A phenylalanine on a β-strand marks the binding site on this target, profilin-4 isoform X2 from Batoidea, the rays and skates. Around it lie a tyrosine, an isoleucine and a helix bearing charged and polar side chains. The binder is a nanobody of 114 residues.

Target sequence: MCGNGKNKDKLKMGEYHDLLTQSLLATNHVQDCAIIQLKNLSVMTASIGFKLNTEEIRAFWNAFKQPDIIREYGLFFRNVNYICVRADKDSIYSKYNERGLIFVKTGMYIICATYTKGMYPSVCVEAVEKLGDYFKTKGK

Starting nanobody: QVQLVESGGGLVQAEGSLRLSCLVSGDSFFVQFMGWYRQAPGKQREFVARILGNGNTKYADSVRGRFTISKDNSKKTLYLQMGSLQPEDTAVYYCRLYGSGDYWGQGTQVTVSS

Co-folded model of the target and the binder:
Amino acid sequence: MCGNGKNKDKLKMGEYHDLLTQSLLATNHVQDCAIIQLKNLSVMTASIGFKLNTEEIRAFWNAFKQPDIIREYGLFFRNVNYICVRADKDSIYSKYNERGLIFVKTGMYIICATYTKGMYPSVCVEAVEKLGDYFKTKGK
Amino acid sequence: QVQLVESGGGLVQAEGSLRLSCLVSGDSFFVQFMGWYRQAPGKQREFVARILGNGNTKYADSVRGRFTISKDNSKKTLYLQMGSLQPEDTAVYYCRLYGSGDYWGQGTQVTVSS
Repeated sequence: MCGNGKNKDKLKMGEYHDLLTQSLLATNHVQDCAIIQLKNLSVMTASIGFKLNTEEIRAFWNAFKQPDIIREYGLFFRNVNYICVRADKDSIYSKYNERGLIFVKTGMYIICATYTKGMYPSVCVEAVEKLGDYFKTKGK
Repeated sequence: QVQLVESGGGLVQAEGSLRLSCLVSGDSFFVQFMGWYRQAPGKQREFVARILGNGNTKYADSVRGRFTISKDNSKKTLYLQMGSLQPEDTAVYYCRLYGSGDYWGQGTQVTVSS
């Protein structure tokens, strides 16, 4: 009954990890990344060692609710204060020197990615936006 | 889940000093920044000072050089040291914590008499 519809309507966890790996990590311009499920603000999948806690995830969610705050103050994460490059309802790009922190929000997910020295920000941003567009075309 | 309690307001003579405190209570929170804002009678609430998670500070032009924002993570307390106070500094001062939520204190009155 209700449980069958939920299981059949969702990608399996392995499929989300494959999307993360193939779409983001395989570019070689994404340092760390995660797919966050909006319904319960939990991590669906993440690159190895990239462990987000609940409070960090809520802060990312708050950033999309109040992008004007992010445009003014930037975004603090893991001892780095990233300066906002762009913040709107669907995308937040931020950077500090050669490091970047990128978010794209869809109907069901937030995609989070970082880049660092030696990586091209434009490639990272494009990869994250393309994955976001993929989810949006699937109604996600 | 996070509560902010301000203290240290009161009546002070011009050129005097006050130290405001904001005690943060609650567990499991993430801080993007903390800050002080104030609202004088008949005016909109305005920015005073903020401190980012990495310790970087910023001040409104009207208070730069006279006020110092700081925090003590072990005491979960935000401070505003206010010096060279003038009657124009009279206002209700509010503590703010932004991060995993957006929290405000109830405010503490500062009155500077000439």

Every structure and every change in binding described here comes from a computer model that scores predicted interfaces, and none is measured. Numbering runs sequentially along each chain and follows no antibody scheme.

At the start, the nanobody's CDR1 loop lays Phe30 against target Glu55, Glu56, Ala59 and Phe76, while its Gln32 hydrogen-bonds to the Phe76 backbone. CDR2 meets target Tyr73 and Asn81, and CDR3 hydrogen-bonds to target Asn62. Each variant makes substitutions in the nanobody and is compared with the incumbent, the best design so far.

What happens if all three loops change at once, with Ser28 to Glu, Gly53 to Tyr and Gly99 to Leu?

Result: The variant ranks far worse, and the starting design stays. Previously Ser28 grazed target Glu55, Gly53 grazed target Phe76, and the Gly99 backbone hydrogen-bonded to target Asn62. The model now finds no reliable placement for the nanobody. Bulk in place of glycine, or one acid near another, could be responsible, but the causes cannot be separated.

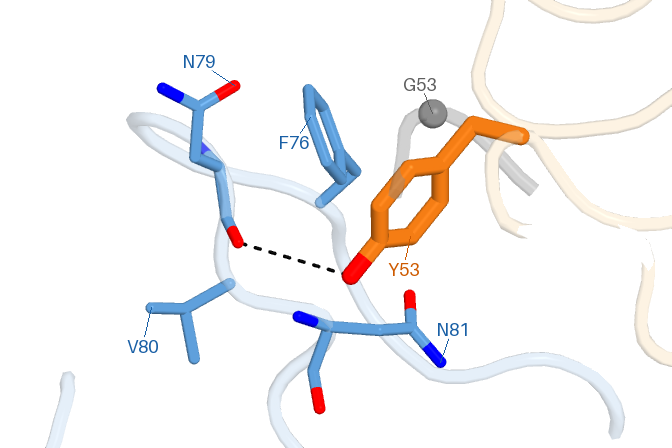
Gly53 to Tyr near target Phe76, Asn79, Val80 and Asn81, with the old side chain gray, the new one orange and target residues blue. These views use one predicted model apiece and draw its polar contacts as dashes; a bond that most other predictions lack is treated as absent in the text.

Does one added hydroxyl matter, as in Phe29 to Tyr in CDR1?

Result: The predicted effect is positive, and this variant becomes the incumbent. Either ring only brushes target Glu55. Next door, however, the nanobody's Ser28 gains a hydrogen bond to Glu55, while its Gln32 stops packing against target Leu75. The benefit may be indirect, through a small shift of the loop.

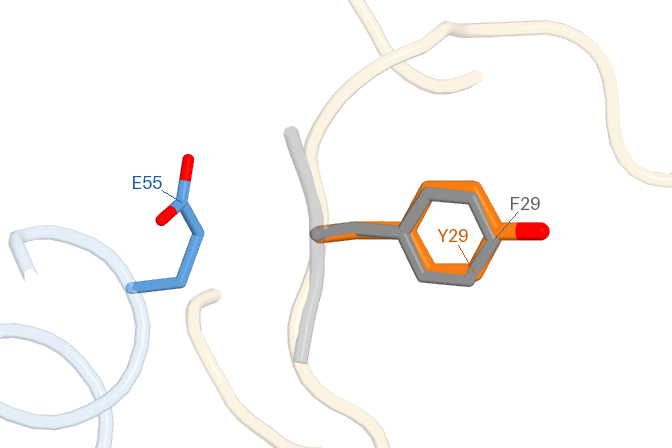
Phe29 to Tyr beside target Glu55.

What about a positive charge in CDR1, with Ser28 to Lys?

Result: The variant ranks about level with the incumbent, which stays. Serine's hydrogen bond to target Glu55 gives way to lysine packing against the same residue, and no salt bridge appears despite the opposite charges. The nanobody's Phe33 also loses contact with target Ile69. Apparently either side chain serves at position 28.

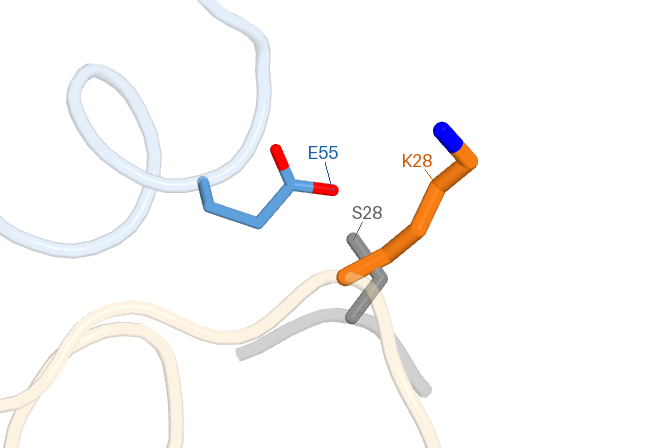
Ser28 to Lys beside target Glu55.

Can a branched side chain stand in for a ring, with Phe33 to Ile in CDR1?

Result: The change is computed to be unfavorable and is dropped. Phenylalanine spans target Ile69 and Tyr73, whereas isoleucine reaches only Tyr73. The Ile69 contact lapsed at no net cost in the previous variant, so the ring's broad face against the tyrosine may matter too.

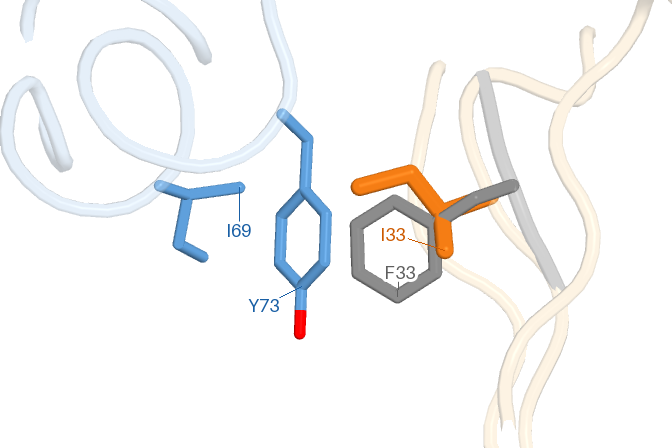
Phe33 to Ile with target Ile69 and Tyr73.

How does the interface respond to an isomer, Leu52 to Ile in CDR2?

Result: This variant is inferior by the score, so leucine stays. Leucine rests against target Asn81, while isoleucine makes only glancing contact with Asn81 and Tyr73. Branching closer to the backbone probably suits this spot less well, even with size and hydrophobicity unchanged.

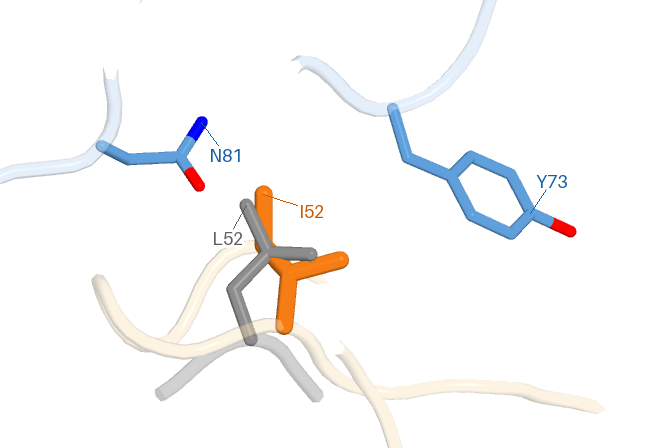
Leu52 to Ile with target Tyr73 and Asn81.

What follows from Phe30 to Lys in CDR1, together with Gly99 to Ile and Ser100 to Asp in CDR3?

Result: The predicted effect is strongly negative, and the set is discarded. In the incumbent, Phe30 covers the patch from target Glu55 to Phe76, Ser100 leans on Glu55, and the backbones of Gly99 and Ser100 hydrogen-bond to target Asn62. The variant has no dependable docked arrangement. Both variants that enlarge Gly99 lose their placement, which hints at limited room, though neither tests that substitution alone.

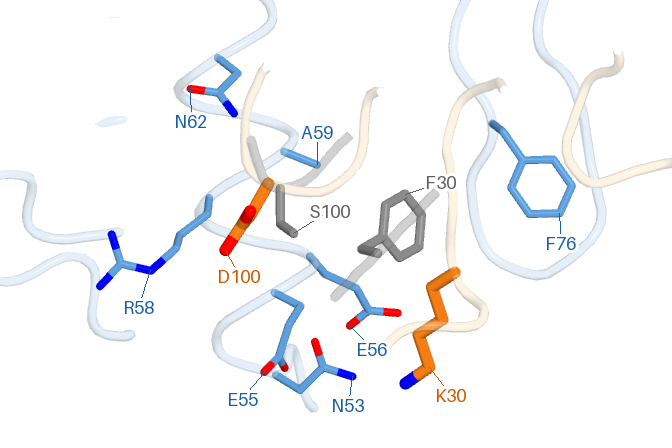
Phe30 to Lys and Ser100 to Asp, laid onto the earlier design's pose, with target residues including Glu55, Asn62 and Phe76.

What does a small polar residue do in CDR1, with Tyr29 to Thr?

Result: It ranks worse, and tyrosine is kept. Threonine hydrogen-bonds to target Glu55, which tyrosine hardly reached, but the nanobody's Ser28 loses its own bond to that glutamate. Its Ser100 also gains packing against target Arg58. The contacts do not readily explain the decline; the ring may help support the loop's shape.

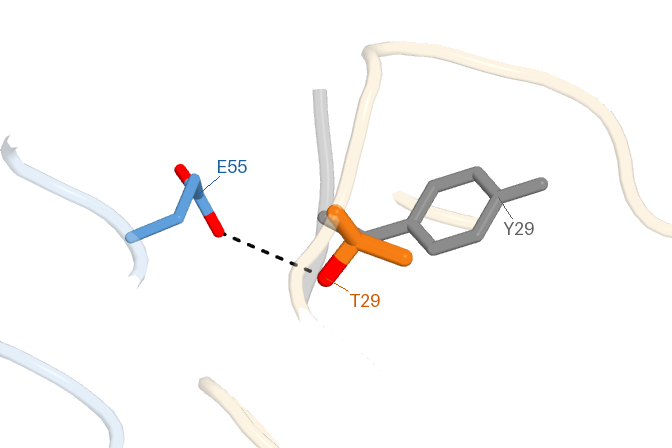
Tyr29 to Thr beside target Glu55.

How does Ser28 to Glu fare alongside two CDR3 substitutions, Tyr98 to Ala and Asp102 to Glu?

Result: The combination is far inferior by the score, leaving the incumbent in place. Glu28 gives up serine's bond to target Glu55 and finds no lasting partner. Tyr98 had packed against target Ile69 and hydrogen-bonded to the Asn62 backbone, but alanine merely skims Gln66. Glu102, like the aspartate before it, touches the target only lightly. New contacts from the nanobody's Gln32 and Ser100 do not compensate. Loss of the ring and repulsion from Glu55 are both plausible causes.

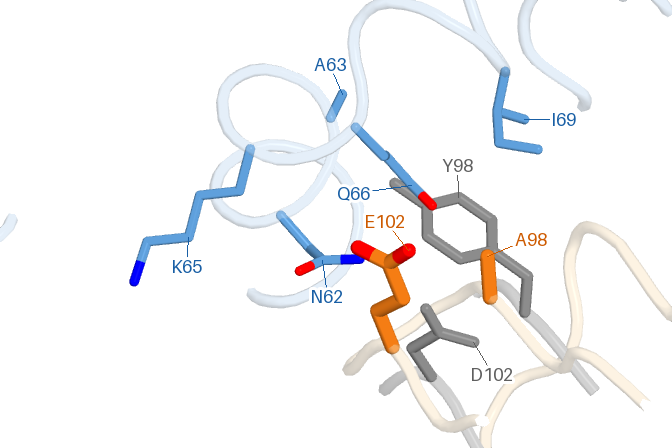
Tyr98 to Ala and Asp102 to Glu with target Asn62, Ala63, Lys65, Gln66 and Ile69.

What if an amide in CDR2 becomes an acid, Asn54 to Asp?

Result: The substitution is computed to be favorable and joins Tyr29 in the incumbent. Asparagine was lying against target Phe76, and aspartate lies against target Asn81 instead. No salt bridge or hydrogen bond appears, so the contacts leave the gain largely unexplained.

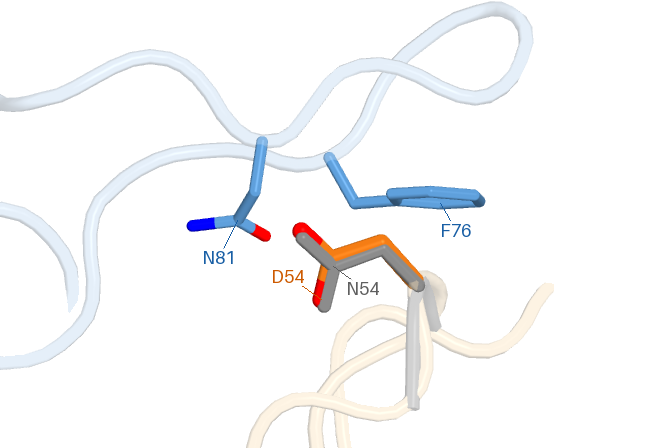
Asn54 to Asp with target Phe76 and Asn81.

What comes of Ser28 to Tyr and Phe30 to Tyr in CDR1, plus Asp54 to His in CDR2?

Result: The variant ranks much worse and is set aside. Tyr28 replaces the hydrogen bond to target Glu55 with packing. Tyr30 keeps phenylalanine's contacts and adds hydrogen bonds to the backbone of target Phe76 and Arg78, while His54 touches Phe76 as well as Asn81. Added contacts evidently do not guarantee a better prediction. Crowding or the cost of burying a hydroxyl might contribute, but no single substitution can be blamed.

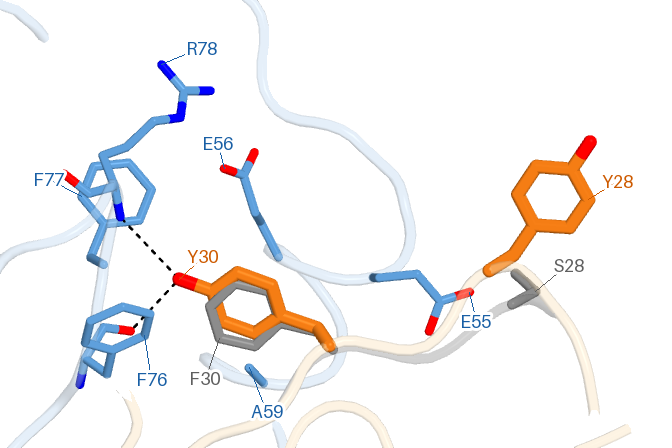
Phe30 to Tyr and Ser28 to Tyr with target residues including Glu55, Ala59, Phe76 and Arg78.

What if a CDR2 side chain is removed altogether, with Asp54 to Gly?

Result: The predicted effect is roughly neutral, and aspartate stays. Its packing against target Asn81 is replaced by a hydrogen bond from the glycine backbone to the same residue. The negative charge therefore seems dispensable, and the loop's local shape may count for more.

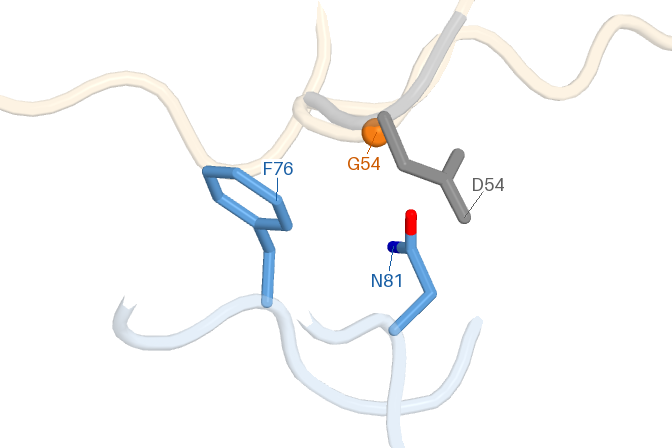
Asp54 to Gly with target Phe76 and Asn81.

How does Phe33 to Ile behave now that the incumbent carries Asp54?

Result: Once again it is inferior by the score and is not kept. Isoleucine holds on to target Tyr73 but lacks phenylalanine's contact with Ile69. The same outcome on two backgrounds supports a preference for the larger, flat side chain.

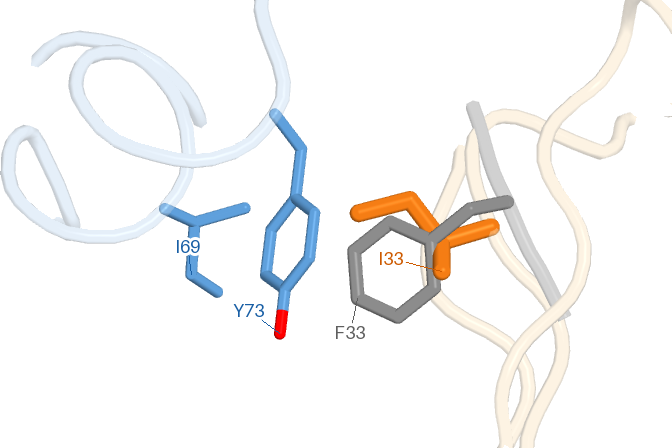
Phe33 to Ile, on the Asp54 background, with target Ile69 and Tyr73.

What happens when Ser28 to Lys is combined with Gly53 to Ala in CDR2 and Tyr98 to Phe in CDR3?

Result: The predicted effect is positive, and all three enter the incumbent. Lys28 again trades a hydrogen bond for packing against target Glu55. Ala53 sits against target Phe76, which glycine scarcely touched. Phe98 loses tyrosine's hydrogen bond but packs against target Asn62, Gln66 and Ile69. Nearby, the nanobody's Gly101 takes over from Ser100 in bonding to Asn62 through its backbone, and its Asp102 gains a hydrogen bond to Gln66. Lysine alone was neutral earlier, which points toward the other two substitutions, though neither is isolated.

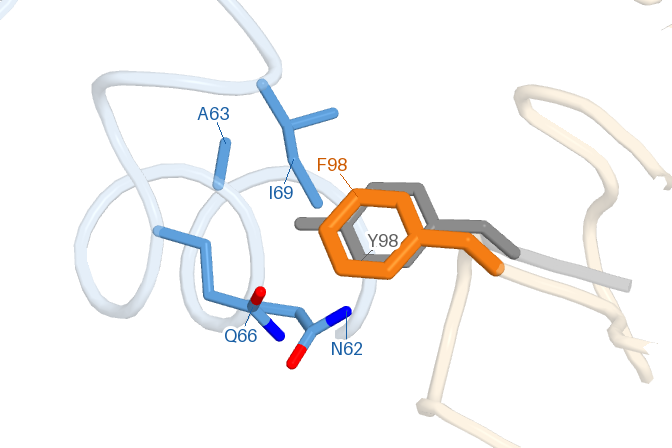
Tyr98 to Phe with target Asn62, Ala63, Gln66 and Ile69.

What is the effect of Arg50 to Pro, at the start of CDR2?

Result: It is computed to be unfavorable, so arginine stays. Both residues pack against target Tyr73, and the backbone bond to target Asn62 shifts from the nanobody's Gly101 back to Ser100. These contacts explain little. Arginine's long, charged side chain may suit the tyrosine ring better, and proline may strain the backbone.

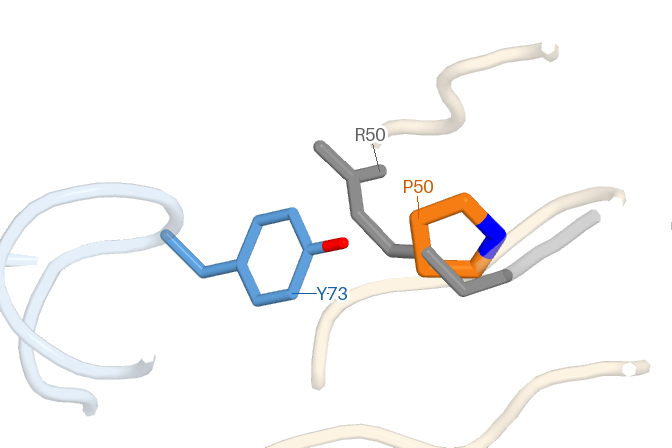
Arg50 to Pro beside target Tyr73.

And what of an aromatic ring in the same place, Arg50 to His?

Result: The variant ranks worse and is not adopted. Histidine keeps the packing against target Tyr73 and adds a hydrogen bond to it. However, the nanobody's Lys58 loses its salt bridge with target Glu72 and settles against Tyr73. That exchange may be costly, although a preference for arginine's reach and charge would account for both replacements.

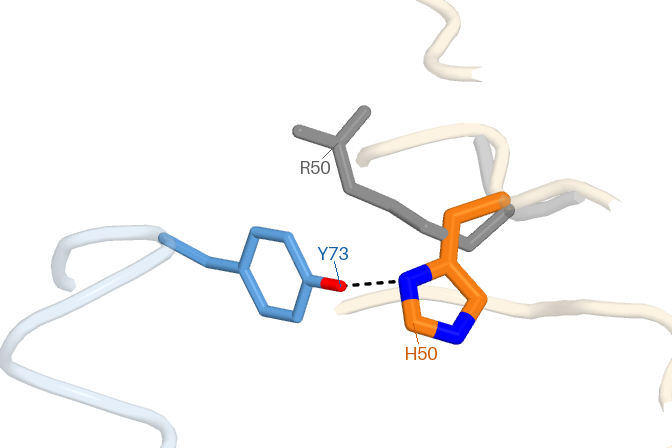
Arg50 to His beside target Tyr73.

The best design overall carries Ser28 to Lys, Phe29 to Tyr, Gly53 to Ala, Asn54 to Asp and Tyr98 to Phe. It ranks far better than the start, and its interface is predicted with confidence.

Final nanobody: QVQLVESGGGLVQAEGSLRLSCLVSGDKYFVQFMGWYRQAPGKQREFVARILADGNTKYADSVRGRFTISKDNSKKTLYLQMGSLQPEDTAVYYCRLFGSGDYWGQGTQVTVSS

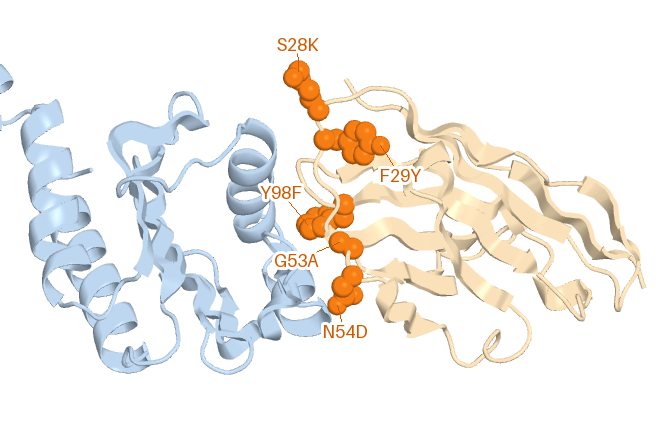
The final complex, with the target pale blue, the nanobody pale orange and side chains that differ from the start as orange spheres.

What, then, does this target want? The predictions favor aromatic cover for its hydrophobic surface: nanobody Phe33 across target Ile69 and Tyr73, Phe98 against Asn62, Gln66 and Ile69, and Phe30 between Ala59 and Phe76, although positions 30 and 98 were only ever changed in combinations. Beside target Tyr73 they favor the nanobody's Arg50 and Leu52. The modelled polar anchors are nanobody Gln32 to the Phe76 backbone, the Gly99 and Gly101 backbones to Asn62, Asp102 to Gln66, and Lys58 to Glu72. At the nanobody's edge, they favor tyrosine at 29 and accept serine or lysine at 28, alanine at 53, and aspartate or glycine at 54.

The predictions disfavor isoleucine at 33 or 52, threonine at 29, and proline or histidine at 50. Less certainly, since the evidence comes from combined substitutions, they warn against bulk at 53 or 99, removing the ring at 30 or 98, and placing an acid at 28 beside the target's Glu55.